Biochemist: The target is a cell surface protein from Methanosarcina: MGDSDTRNRKYPFGDNGTEIEASGTVTKPENGFVNVDGAEYFWLTGSYTGNSSSVTINVLGYADENDNGDVIRTMTLGTGATSGKMIVEGGLPFVKIEGFNGDTVNPATLKVVLNIVR

The starting minibinder is: SLLDSFLDFFNSVRNGESIDDVERKFDRFVRALERRRSIRRYAKVRRRVRNSRSLIDQARQNQGRDSSKLREDAVTYFAKFYEFLRKAEAQQ

The predicted pose of the binder on its target:
Amino acid sequence: MGDSDTRNRKYPFGDNGTEIEASGTVTKPENGFVNVDGAEYFWLTGSYTGNSSSVTINVLGYADENDNGDVIRTMTLGTGATSGKMIVEGGLPFVKIEGFNGDTVNPATLKVVLNIVR
Amino acid sequence: SLLDSFLDFFNSVRNGESIDDVERKFDRFVRALERRRSIRRYAKVRRRVRNSRSLIDQARQNQGRDSSKLREDAVTYFAKFYEFLRKAEAQQ
């Protein structure tokens, strides 16, 4: 999570992003969840730096702490557009954000901002 | 078997079968995996399923373009996934 977090704005990959190694996956927060209970929706803005050809962002939704989580939204960034945004509609109270770097050679530094609309 | 269904999928990628056939075979593998609780319980297995879906989706988005890098990255990823499944199966 980021030092600049507020009640409705979260930086699960930190204020300046998190490096994902080649072929790697990073899921944030590592412990706990982003609590979106009661939200109508949230915006997810993702961007990456580095020479990776692709970074996929999955939003994993959880009903409770014992849930394994399911993908509720996906966005893929690449050489055509290394940033993007999407709306994620509510329904599940807890989320994690997962970045997958599909490039087998080049790392990527992924930054994610959530703007929760209650 | 679980390994046989993954190999059918992986061979479809290596043989350059249509993306629809590739995805159909991947879906068959996922259904076989759903019946194997002792294997699907591993977070790494579930994560690799998600990442494999991402690679298939990217291949679909890039049909009709030169996507040799994407194909090479995908084949490498699926080979690693197959080896992980083999090890997990052997520990049963």

Structural biologist: Every structure and binding outcome here is a computed prediction, with nothing measured experimentally.

Biochemist: What does D73S do to the binder?

Structural biologist: D73 hydrogen-bonds to the side chain and backbone of target T104, though it lies near the like-charged D103. Predicted affinity falls sharply with serine, and no reliable pose emerges. Those bonds probably outweigh the repulsion, and serine may be too short to make them.

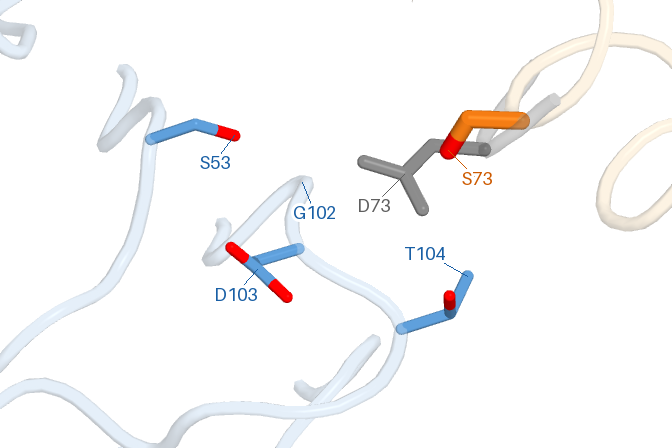
D73S overlaid on the starting pose near target D103 and T104, with the old side chain gray, the new orange and target residues blue. Here and below, any dashes link polar atoms that lie close in one sampled model; the text follows the consensus of the predictions, so the two can differ.

Biochemist: And Q58V, from the starting design again?

Structural biologist: Q58 hydrogen-bonds to target S54 and T56 and rests against target T76. Predicted affinity rises, making this variant the reference. Valine packs against target S54. Elsewhere, binder R46 gains a hydrogen bond to target N68, while binder S54 trades its bond to target T56 for contact with F100. A compact side chain may let the helix settle better against the strands.

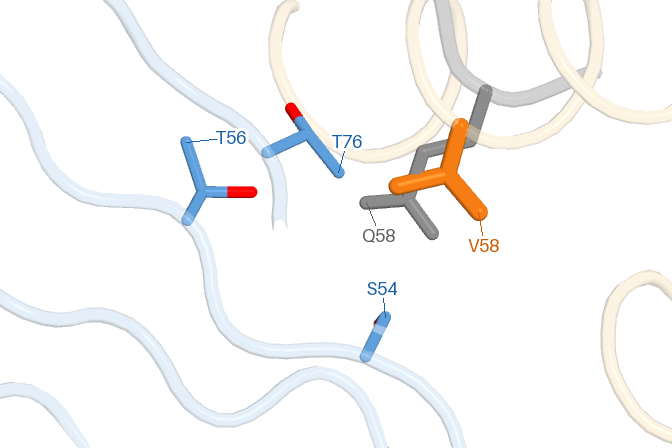
Q58V beside target S54, T56 and T76.

Biochemist: What about N51Q?

Structural biologist: Binder N51 hydrogen-bonds to target T25 and leans on F100. Predicted affinity is much lower. Glutamine keeps both interactions, so the contacts don't explain the loss; perhaps its extra methylene fits poorly.

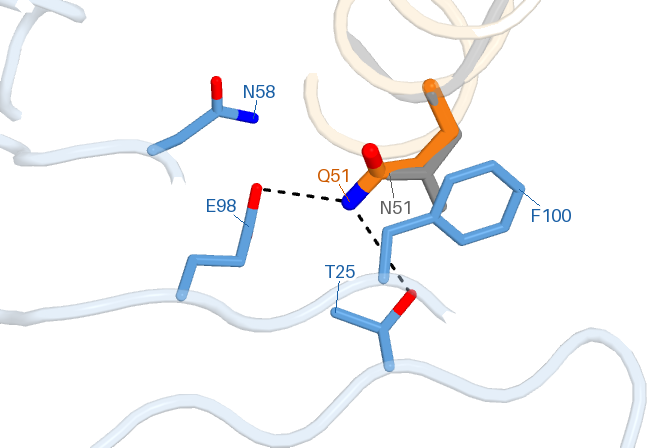
N51Q near target T25 and F100.

Biochemist: Next, N51F/L55V/V58H?

Structural biologist: Binder N51 and L55 both touch target F100, and V58 touches target S54. Predicted affinity falls. The binder adopts another pose, with all three new residues against target W43 and the phenylalanine also meeting Y41, F42, I87 and V117. The enlarged greasy surface may favor that patch, but no single mutation can be blamed.

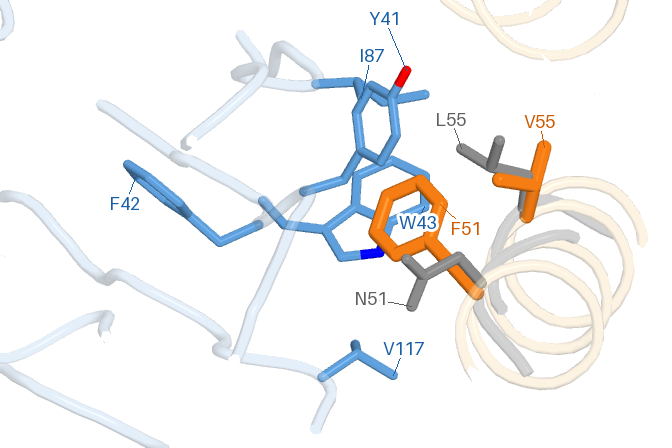
N51F and L55V near target Y41, F42 and W43, with the old and new binders superimposed.

Biochemist: How does S54N fare?

Structural biologist: Binder S54 sits against target T56 and F100. Predicted affinity is essentially unchanged, so the reference stays. Asparagine keeps both contacts and adds a hydrogen bond to target N58, which may only repay the cost of shedding water.

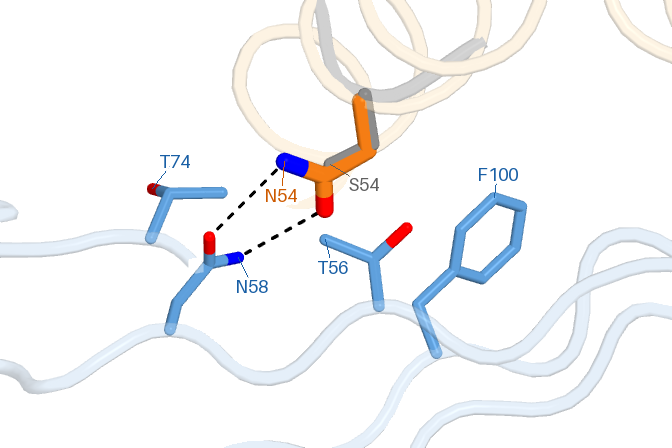
S54N among target T56, N58 and F100.

Biochemist: And N51Y/Q61S/L70M?

Structural biologist: Besides N51's hold on target T25 and F100, binder Q61 touches target T76 and L70 grazes S53. Predicted affinity falls steeply, with no dependable pose. Tyrosine may be too bulky where even glutamine is poorly tolerated, though the other mutations could contribute.

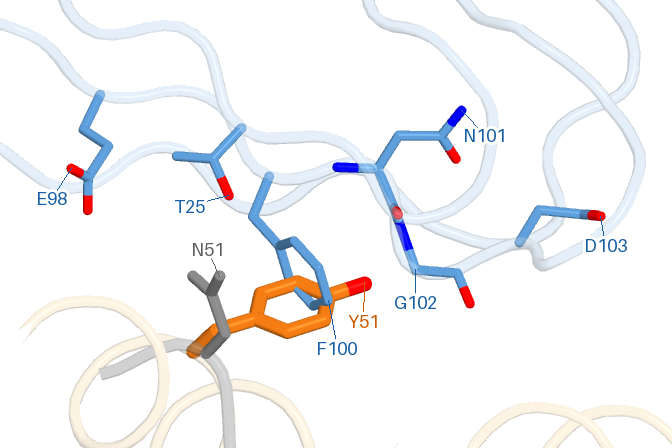
N51Y overlaid on the reference pose near target T25 and F100.

Biochemist: What happens with S54T/K69L/T76V?

Structural biologist: Binder S54 contacts target T56 and F100, K69 forms a salt bridge with target D103, and binder T76 lies against target T104. Predicted affinity is far lower, and the binder's placement is uncertain. Leucine cannot form that salt bridge, one plausible cause among three changes.

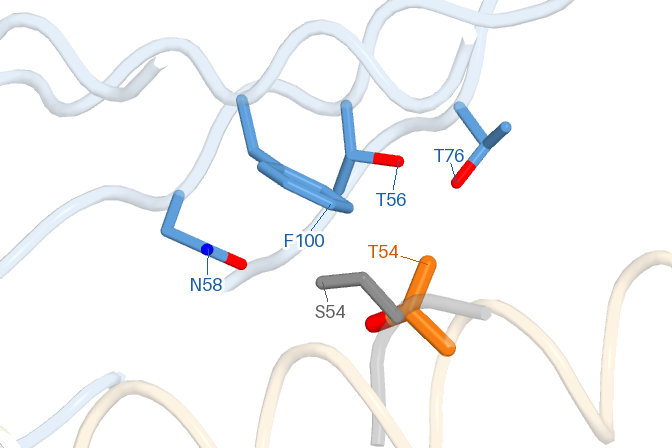
S54T near target T56 and F100.

Biochemist: And K69R alone?

Structural biologist: It replaces the lysine paired with target D103, and predicted affinity falls. Arginine still makes the salt bridge, so the contacts leave this unexplained. Its broader tip may suit the loop less well.

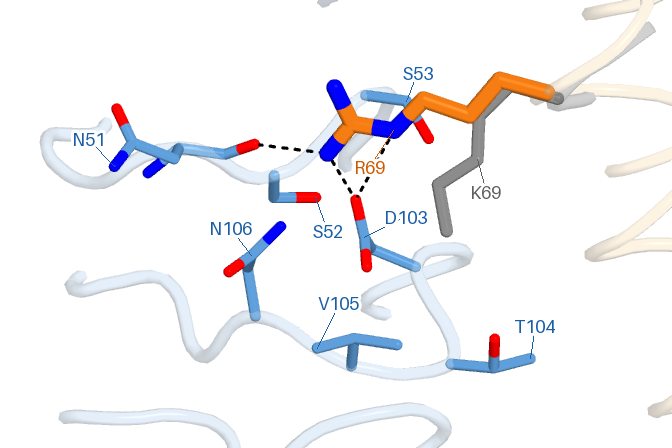
K69R beside target D103 and T104.

Biochemist: What about R47Q/S54N/D57L?

Structural biologist: Binder R47 rests on target T25, binder S54 on T56 and F100, and D57 has no stable partner. Predicted affinity is higher, and this becomes the reference. Q47 retains the T25 contact, N54 hydrogen-bonds to target T56 and N58, and L57 covers target T74 and T76. Binder Q61 also gains a hydrogen bond to target T76, and L70 packs against S53. Leucine against threonine methyl groups is an appealing explanation, especially as S54N alone is neutral, but no variant isolates it.

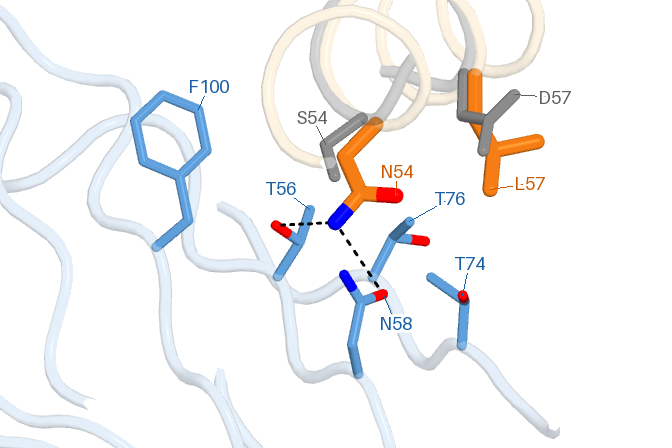
S54N and D57L facing target T56, N58, T74 and T76.

Biochemist: From there, N51A/N54H/V58N?

Structural biologist: Binder N51 bonds to target T25, N54 bonds to target T56 and N58, and V58 now touches target S54 and T76. Predicted affinity falls a long way. Alanine keeps only the F100 contact, histidine reaches only T56, and the new asparagine finds no lasting partner. Binder L57 and Q61 also loosen their hold on target T76. New contacts with target T27 and S23 apparently cannot offset the combined losses.

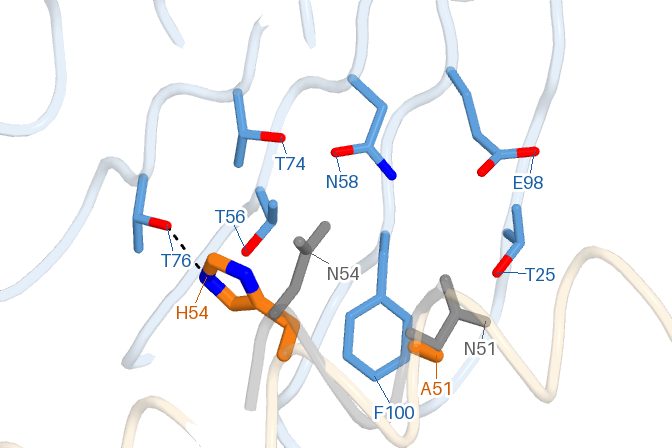
N54H and N51A near target T25, T56 and F100.

Biochemist: And N54G?

Structural biologist: It removes the side chain bonded to target T56 and N58. Predicted affinity holds about steady, and the reference keeps N54. Glycine only brushes target T56 and T76, suggesting those hydrogen bonds add little overall.

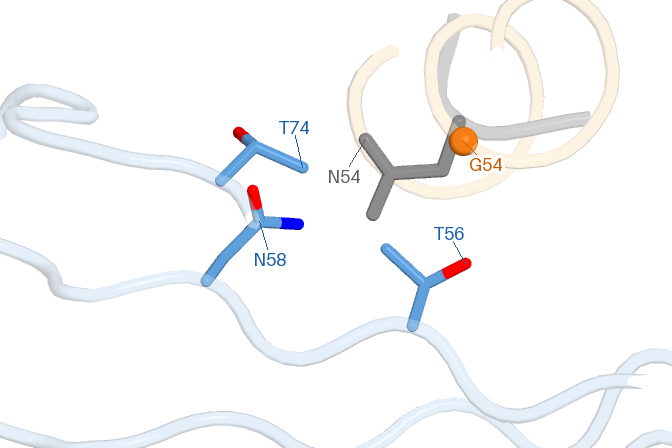
N54G near target T56 and N58.

Biochemist: What does R50Q do?

Structural biologist: Binder R50 lies across target L60 and V71 and forms a salt bridge with E98. With glutamine, predicted affinity is much lower. It touches target N58 and V71 but loses L60 and E98, while binder R46 lets go of target N68. Arginine probably supplies both the reach to cover the hydrophobic patch and the charge to pair with the glutamate.

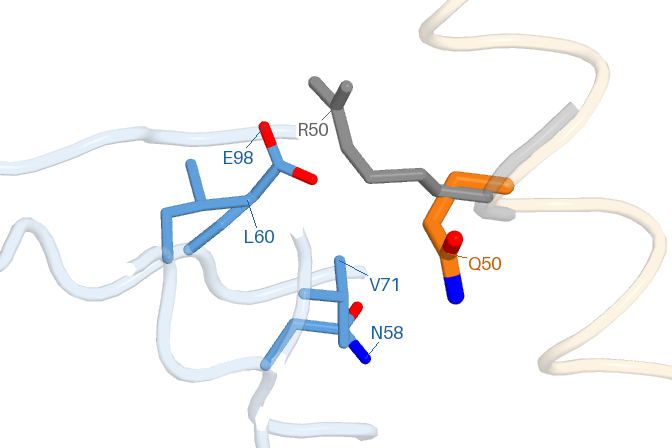
R50Q among target N58, L60, V71 and E98.

Biochemist: How about R50T/K69R/T76R?

Structural biologist: Binder R50 and K69 pair with target E98 and D103, and binder T76 touches target T104. Predicted affinity falls heavily, leaving no credible pose. Threonine cannot replace R50's charge, and K69R is unfavorable by itself, so both may contribute; T76R's share is unknown.

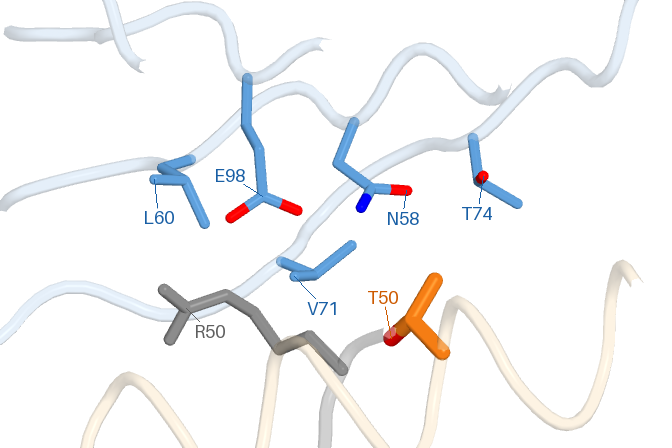
R50T near target L60, V71 and E98.

Biochemist: And L55K/Q61Y/K69T?

Structural biologist: Binder L55 packs against target F100, Q61 bonds to target T76, and K69 pairs with D103. Predicted affinity is far lower, without a trustworthy pose. Putting a charge beside F100 and removing a salt bridge could each hurt, as could the bulky tyrosine.

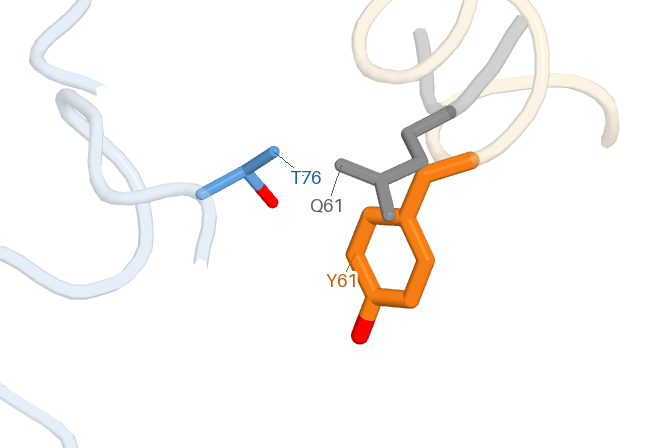
Q61Y overlaid on the reference pose beside target T76.

Biochemist: What of R46L/R50Q/L55K?

Structural biologist: Binder R46 hydrogen-bonds to target N68, R50 spans L60, V71 and E98, and L55 meets F100. Again predicted affinity falls sharply, and the pose is unresolved. R50Q alone causes a large loss, so the other mutations cannot be judged separately.

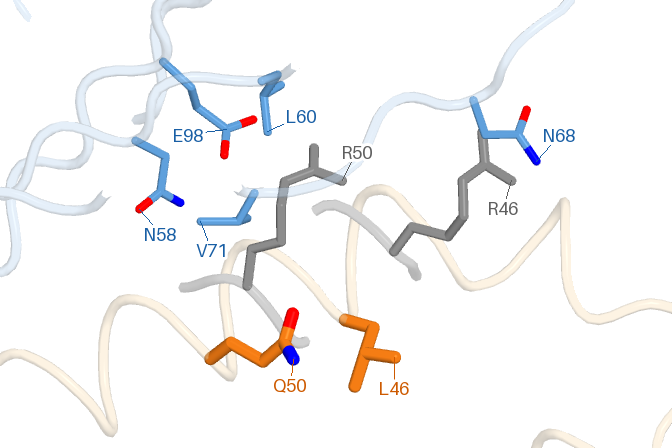
R50Q and R46L overlaid on the reference pose near target N68 and E98.

Biochemist: And N51G/L70D/Y77R?

Structural biologist: Binder N51 and Y77 both contact target F100, N51 also bonds to T25, and L70 rests on S53. Predicted affinity ends up much lower, with no convincing placement. Stripping one side chain and introducing two charges plausibly disrupts that packing, and glycine may also weaken the helix.

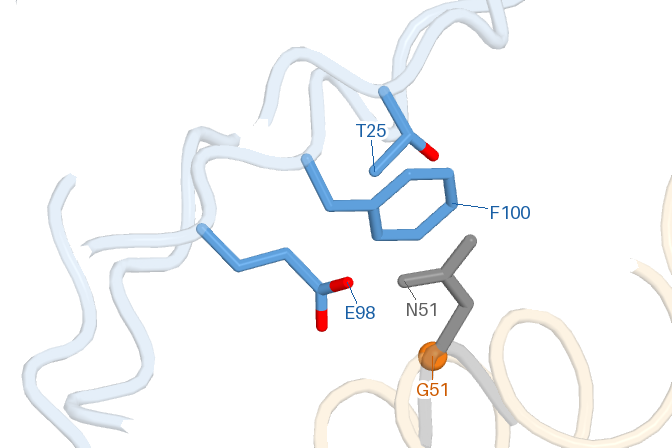
N51G overlaid on the reference pose near target T25 and F100.

Biochemist: Which design is best overall?

Structural biologist: The one carrying R47Q/S54N/D57L/Q58V. Its predicted affinity is far higher than the starting design's, and its interface is confidently modelled: SLLDSFLDFFNSVRNGESIDDVERKFDRFVRALERRRSIRRYAKVRQRVRNSRNLILVARQNQGRDSSKLREDAVTYFAKFYEFLRKAEAQQ

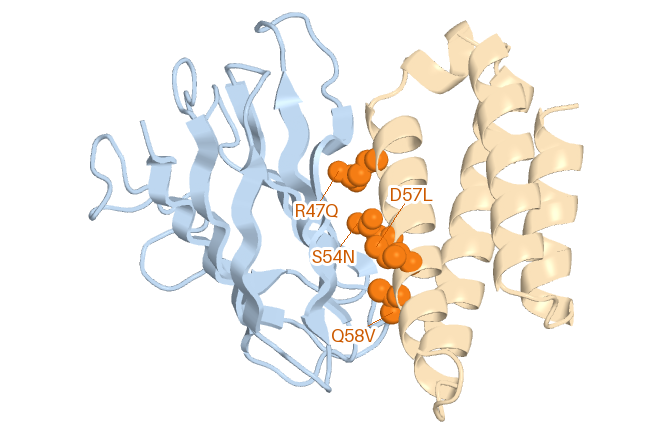
The final complex, with the target pale blue, the binder pale orange and the mutated side chains as orange spheres.

Biochemist: So what does this target want from a binder?

Structural biologist: The predictions favor two helices meeting its strands and adjoining loops. Single mutations give the clearest evidence: arginine at binder position 50 for target L60, V71 and E98; asparagine at 51 for T25 and F100; lysine at 69 for D103; and aspartate at 73 for T104. Valine is preferred to glutamine at 58, while 54 accepts serine, asparagine or glycine.

With less certainty, they favor binder L57 over target T74 and T76, binder L55 and Y77 against target F100, and hydrogen bonds from binder R46 and Q61. They disfavor removing the salt bridges or the bonds to T104, and probably adding charges beside F100. Even conservative swaps at 51 and 69 are best avoided, since they lower predicted affinity while keeping the same contacts.